Researcher: A lone tryptophan marks the largely helical site on our target, a DUF7344 domain-containing protein from Halorubrum.

Target: MTDTDTSLATLFDVLSHARRRSIILAVACAPAGVQLRTVAEFQYAIEHDVTPTAAATRSVTILQTNLKRSHLEPLEAAGCITRSGDRLHAGPTHGWALALIAVGALVGA

Starting minibinder: DIKNFKRELRKALARALGGDDDDDDDDDDDEEEEEEIAEAALAAILALKRKKNNINEIIDKAAKMFSSPEELRKFKKLLPFLIKVVRRRRRRR

Backbone model:
Amino acid sequence: MTDTDTSLATLFDVLSHARRRSIILAVACAPAGVQLRTVAEFQYAIEHDVTPTAAATRSVTILQTNLKRSHLEPLEAAGCITRSGDRLHAGPTHGWALALIAVGALVGA
Amino acid sequence: DIKNFKRELRKALARALGGDDDDDDDDDDDEEEEEEIAEAALAAILALKRKKNNINEIIDKAAKMFSSPEELRKFKKLLPFLIKVVRRRRRRR
């Protein structure tokens, strides 16, 4: 069983970053895990209003590096994801993080 | 497709929180589906905080999570792309 004592304040702080919310959603949609590169492709596409296949390889690589260096560790520390190489999986608090995102997405509109 | 977004988010949330299969293909109005997802998310949040937190505080903080309507719109667009990728991987097996 996983540790669910991560505070709501911690979860809200971690979730204050758009790219982190995208990672959590991507993991939720891929029960077998999702490659970090795939997340970067889709994040680039929505940030720049292009299709994922139209994204320049170098630009996606830069975004992927940003995710890896700036966002994965905070998400892991909060328990939202786990890693197997560059494949991301749901962590112990992933469900609670997704629930908060869902409320925000429905209420904040 | 907004209807597909709400359905897939509800399925993902149910899977993440309890593992119970709550997949109903009933075609309720979109507003009713949104309310069901919000209620399920709130119930999960109350369980997480062990019922010590004010639910209005949680809602207020969640509402601030997206800094603009445009940011929220872009987040909602992410789901259809992700669903398409998941379906491709299943078919390639």

Modeller: All structures and binding effects here are model predictions, and experiments might show otherwise. Each round changes the binder and compares it with the reference, the best design so far.

Researcher: Is it correct that L17V+N53I outperforms the starting design?

Modeller: No, it is predicted to underperform. Originally, Leu17 in the binder's first helix rests on target Gly95, and Asn53, in a loop, meets target Leu8. The variant has no reliable pose, so its contacts cannot explain the loss.

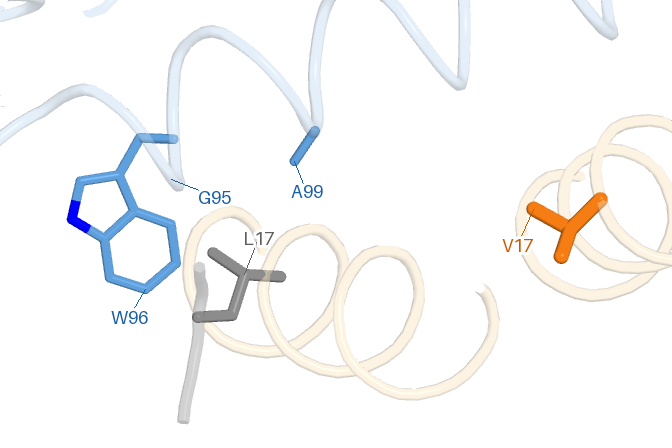
L17V overlaid on the earlier pose near Gly95, Trp96 and Ala99, with the old side chain gray, the new one orange and target residues blue. These views use one predicted model apiece and draw its polar contacts as dashes; the text goes by what most predictions agree on, which may be fewer bonds.

Researcher: Does F5W+A38L weaken or strengthen the grip?

Modeller: It strengthens the predicted grip and becomes the reference. In the first helix, Phe5 has no lasting contact, whereas tryptophan reaches target Leu106. In the second, Ala38 only grazes Leu106, while leucine lies against it and target Val103. Larger side chains probably cover this nonpolar patch better, though neither earns separate credit.

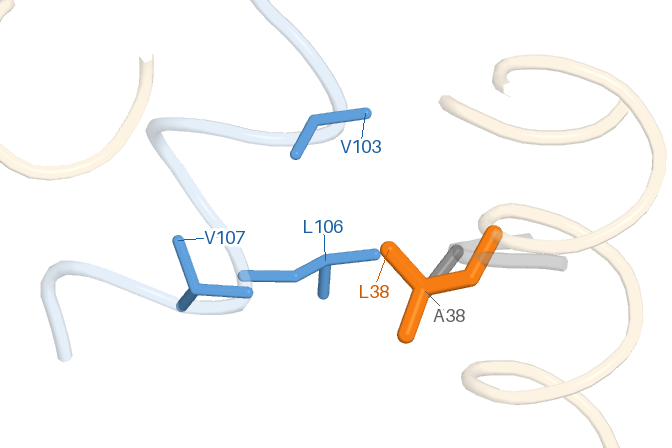
A38L beside target Val103, Leu106 and Val107.

Researcher: Can K61M+M65W out-bind the reference?

Modeller: No, it is predicted to fall far short. Both positions lie in the third helix. Lys61 leans on target Phe12, while Met65 nestles among target Phe12, Leu15, Arg21, Leu100 and Ile101, with a backbone hydrogen bond to Arg21. No dependable pose emerges; a rigid ring may fit poorly where flexible methionine sits.

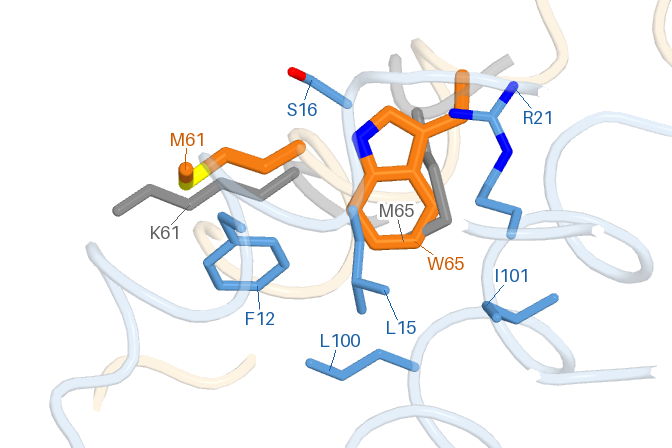
K61M+M65W near target Phe12, Leu15, Arg21, Leu100 and Ile101.

Researcher: Would A62L+K74M make the binder better?

Modeller: Probably not; the prediction is far worse. Ala62 in the third helix fits against target Phe12 and Val103, and Lys74 in the fourth touches target Ile46. Leucine may crowd alanine's space, but without a credible pose that remains a guess.

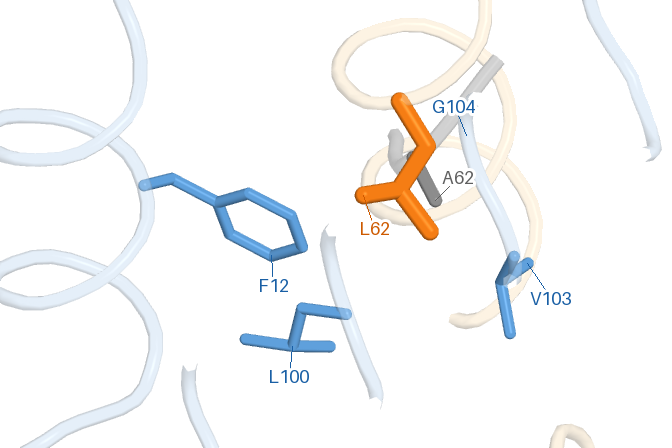
A62L among target Phe12, Leu100, Val103 and Gly104.

Researcher: Is E34A+K76R affinity-enhancing, affinity-reducing or neutral?

Modeller: Affinity-reducing, as modelled. Glu34 in the second helix lies against target Leu106, which alanine scarcely reaches. In the fourth helix, arginine replaces Lys76's glancing contacts with a hydrogen bond to the backbone of target Ala105, while binder Leu72 loses target Ala109. The bond apparently cannot offset the lost packing.

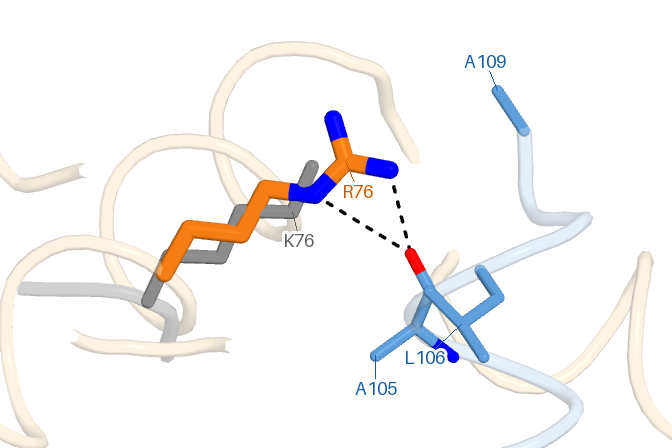
K76R near target Ala105, Leu106 and Ala109.

Researcher: Does L9I+L13I tighten or loosen the complex?

Modeller: It loosens the modelled complex. In the first helix, Leu9 covers target Ala102, and Leu13 covers target Leu98 and Ala99. Ile9 merely brushes the surface, and Ile13 makes no stable contact. Branching nearer the backbone probably suits this surface less well.

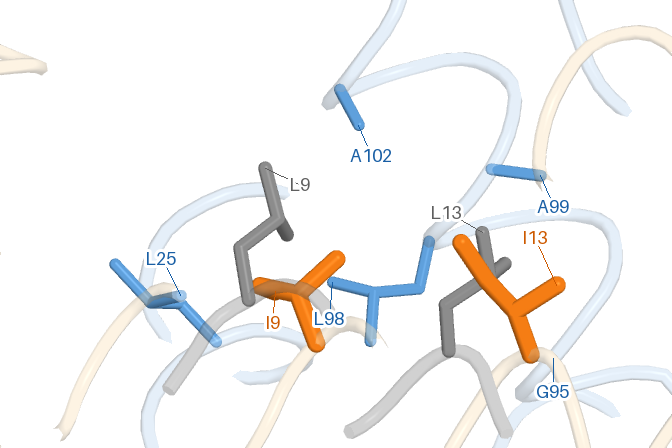
L9I+L13I near target Leu98, Ala99 and Ala102, with the old binder overlaid on the new pose.

Researcher: Is it correct that L48F+L72I outperforms the reference?

Modeller: Correct, it is predicted to, and it becomes the reference. Loop residue Leu48 touches target Trp96; phenylalanine also reaches target Ser7, Leu8 and Leu11. In the fourth helix, Ile72 keeps leucine's contacts with target Gly108 and Ala109 but releases Ala105. The broad ring bridging nonpolar residues is a plausible, unisolated cause.

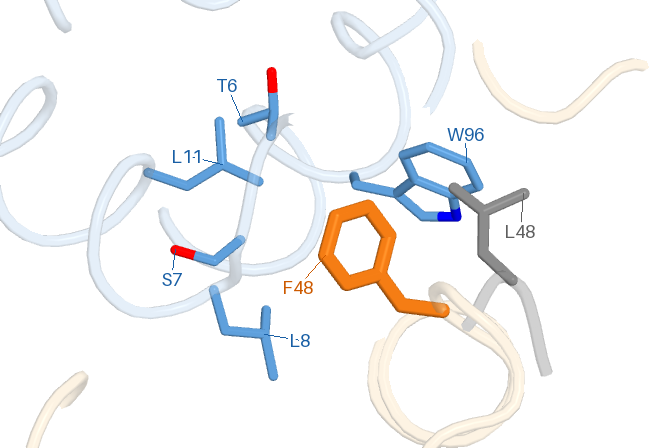
L48F beside target Ser7, Leu8, Leu11 and Trp96.

Researcher: Does A44M+M65W weaken or strengthen the grip?

Modeller: It greatly weakens the predicted grip. Ala44 in the second helix only skims target Trp96, while Met65 occupies its pocket beside target Phe12. The variant's placement is uncertain, but suspicion falls on Trp65, present in an earlier large loss.

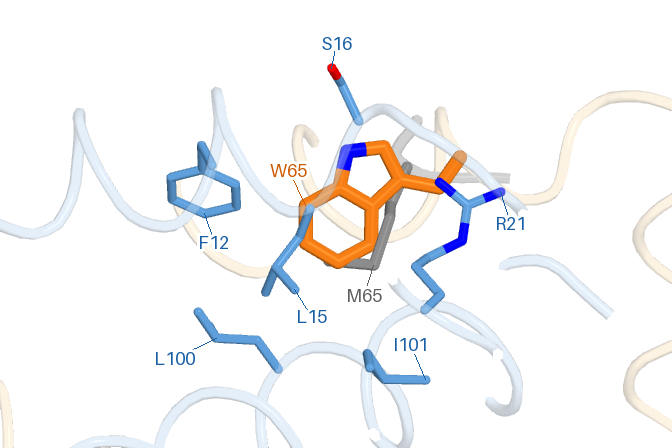
M65W among target Phe12, Leu15, Arg21, Leu100 and Ile101.

Researcher: Can R7I+K61Q out-bind the reference?

Modeller: No, it falls short in the prediction. Neither residue at position 7, in the first helix, holds the target, and Gln61 touches target Phe12 as lysine does. Binder Lys6 slips off target Leu106, but the substituted residues' contacts offer no explanation.

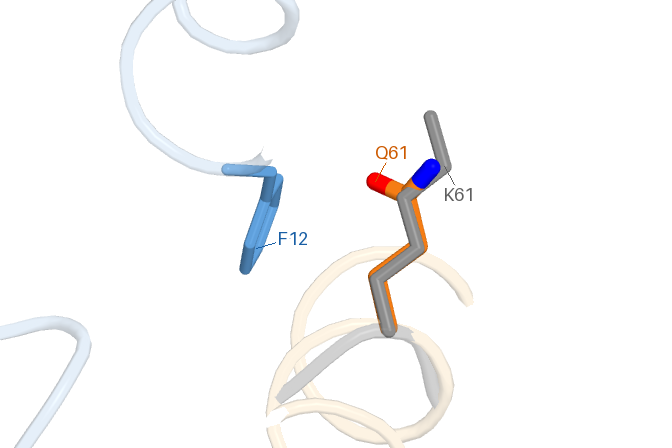
K61Q beside target Phe12.

Researcher: Would K6A+E34R make the binder better?

Modeller: Probably not; it looks far worse in the model. Binder Lys6 and Glu34 both lie against target Leu106, presumably through their carbon segments. Shortening one and reversing the other's charge could disturb that patch, but no trustworthy pose shows how.

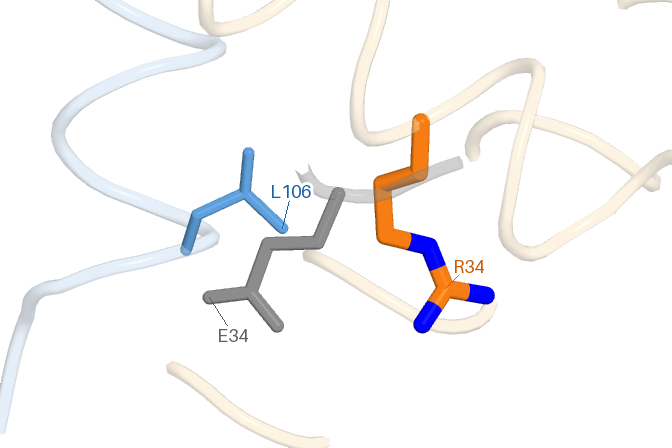
E34R overlaid on the earlier pose beside target Leu106.

Researcher: How would you classify K49P+V85Y?

Modeller: Strongly affinity-enhancing in the prediction, so it becomes the reference. Loop residue Lys49 touches target Thr4 and Thr6 and hydrogen-bonds to Thr6's backbone; proline instead sits against target Trp96. In the fourth helix, tyrosine retains Val85's contact with target Phe42 and adds Val34 and Thr38. Proline may stiffen the loop while tyrosine buries more surface; their shares are unknown.

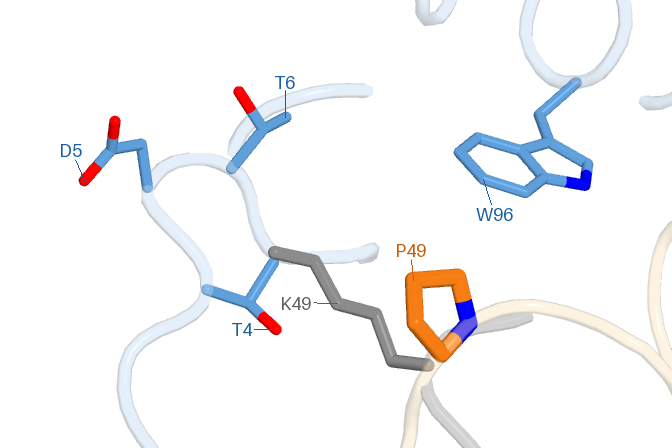
K49P near target Thr4, Asp5, Thr6 and Trp96.

Researcher: Does D23E+M65W tighten or loosen the complex?

Modeller: It loosens the modelled complex greatly. Loop position 23 stays off the target either way. Trp65 keeps methionine's neighbours and adds target Ser16, but lacks the backbone hydrogen bond to Arg21. Binder Ala62 loses target Phe12 and Val103, and binder Phe66 loses Arg21, suggesting the ring wedges its surroundings apart.

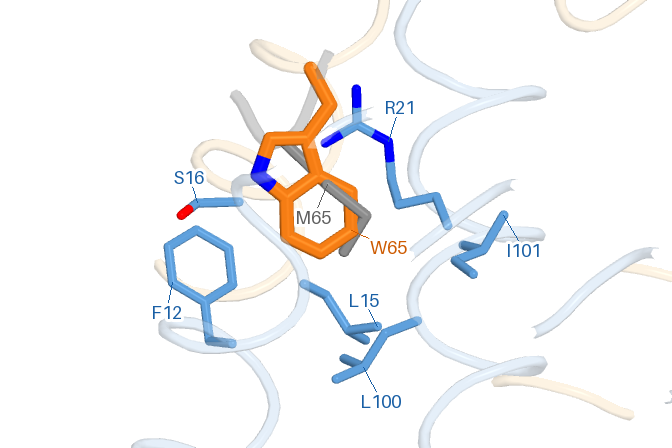
M65W among target Phe12, Leu15, Ser16, Arg21, Leu100 and Ile101.

Researcher: Is it correct that R7I+M65W outperforms the reference?

Modeller: Incorrect; it is predicted to underperform by a wide margin. Position 7 still makes no lasting contact. Trp65 again gains target Ser16 and forfeits the Arg21 bond, while binder Ala62 loses target Val103. Large losses with every partner substitution implicate tryptophan, though it never appears alone.

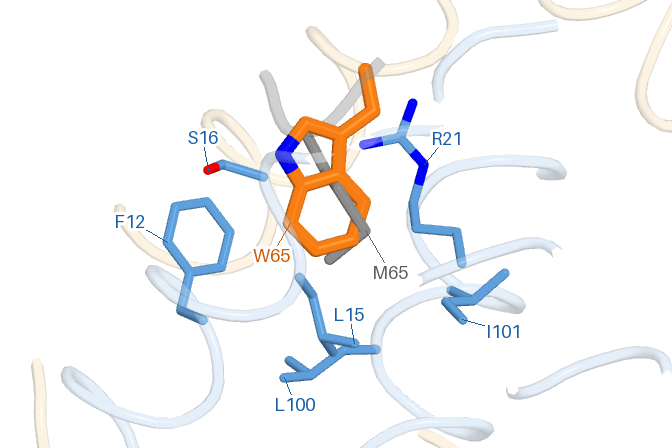
M65W near target Phe12, Ser16 and Arg21.

Researcher: Does E34R+I59K weaken or strengthen the grip?

Modeller: It weakens the predicted grip sharply. Arg34 trades glutamate's packing on target Leu106 for a hydrogen bond to its backbone. In the third helix, Lys59 presses on target Val107, which isoleucine only grazes, while binder Ile58 loses target Leu8 and Phe12. Placing lysine's charge beside nonpolar surface and surrendering packing may both cost.

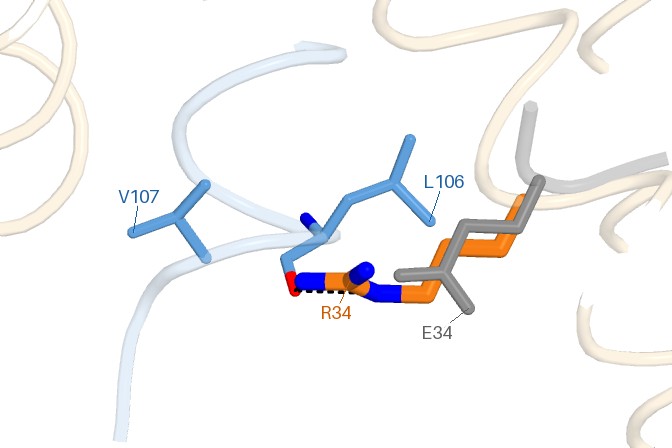
E34R beside target Leu106 and Val107.

Researcher: Can N53K+K61Q out-bind the reference?

Modeller: No, the prediction is roughly a tie, and the reference stays. Lys53 gives up asparagine's faint touch on target Leu8, and Gln61 preserves the contact with target Phe12. Glutamine seems tolerable here, which hints that R7I contributes to the earlier R7I+K61Q loss, though the references differ.

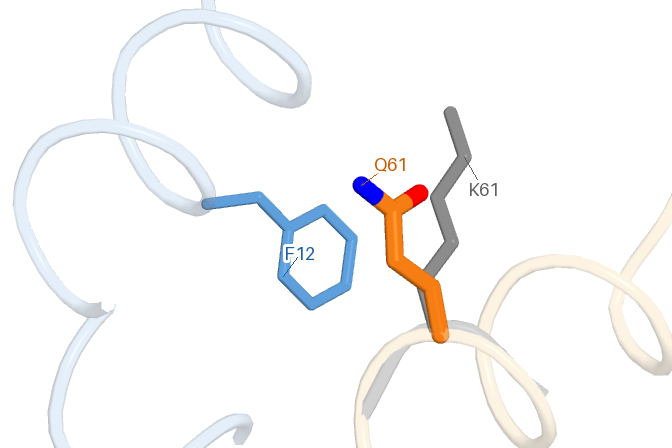
K61Q next to target Phe12.

Researcher: Would R15L+K61E make the binder better?

Modeller: Probably not; the prediction is far worse. Arg15 in the first helix touches target Pro31 and hydrogen-bonds to the backbone of target Ala28; leucine keeps only the Pro31 contact. Glu61 still meets target Phe12, but binder Ile58 loses it. The missing bond, the reversed charge or both could be responsible.

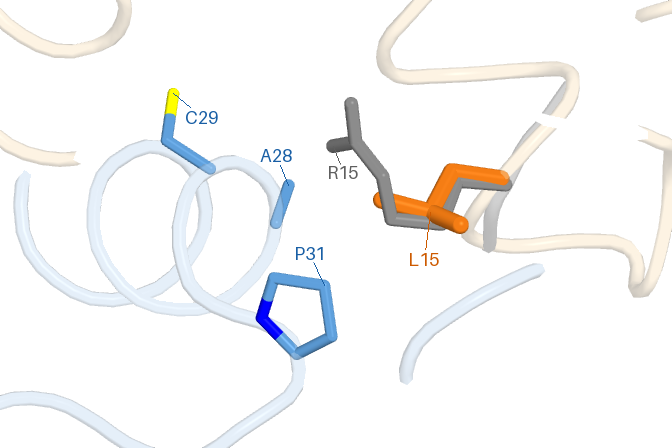
R15L near target Ala28, Cys29 and Pro31.

Researcher: Which design comes out best?

Modeller: The one carrying F5W+A38L+L48F+L72I+K49P+V85Y, predicted to bind far better than the start, with a confidently modelled interface.

Final design: DIKNWKRELRKALARALGGDDDDDDDDDDDEEEEEEILEAALAAILAFPRKKNNINEIIDKAAKMFSSPEEIRKFKKLLPFLIKYVRRRRRRR

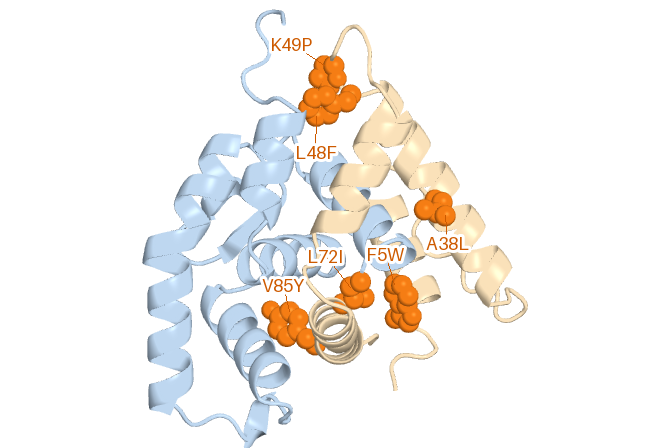
The final complex, with the target pale blue, the binder pale orange and side chains differing from the start as orange spheres.

Researcher: What does this target want from a binder?

Modeller: The predictions favor broad nonpolar coverage, with the caveat that every substitution comes paired. Binder Trp5 and Leu38 cover target Leu106, Phe48 and Pro49 meet target Trp96, and Tyr85 extends the patch around target Phe42. Binder Phe75, Leu78, Phe81 and Leu82, never varied, line the surface around target Leu25 and Phe42.

Elsewhere, they favor keeping flexible Met65, small Ala62 and leucines at 9 and 13, along with Lys6 and Glu34 against target Leu106. Polar support comes from binder Arg15 bonding to target Ala28, and salt bridges from binder Glu71 to target Arg21 and binder Lys77 to target Asp49. The predictions argue against tryptophan at 65, arginine at 34, isoleucine at both 9 and 13, and trading established packing for a new hydrogen bond.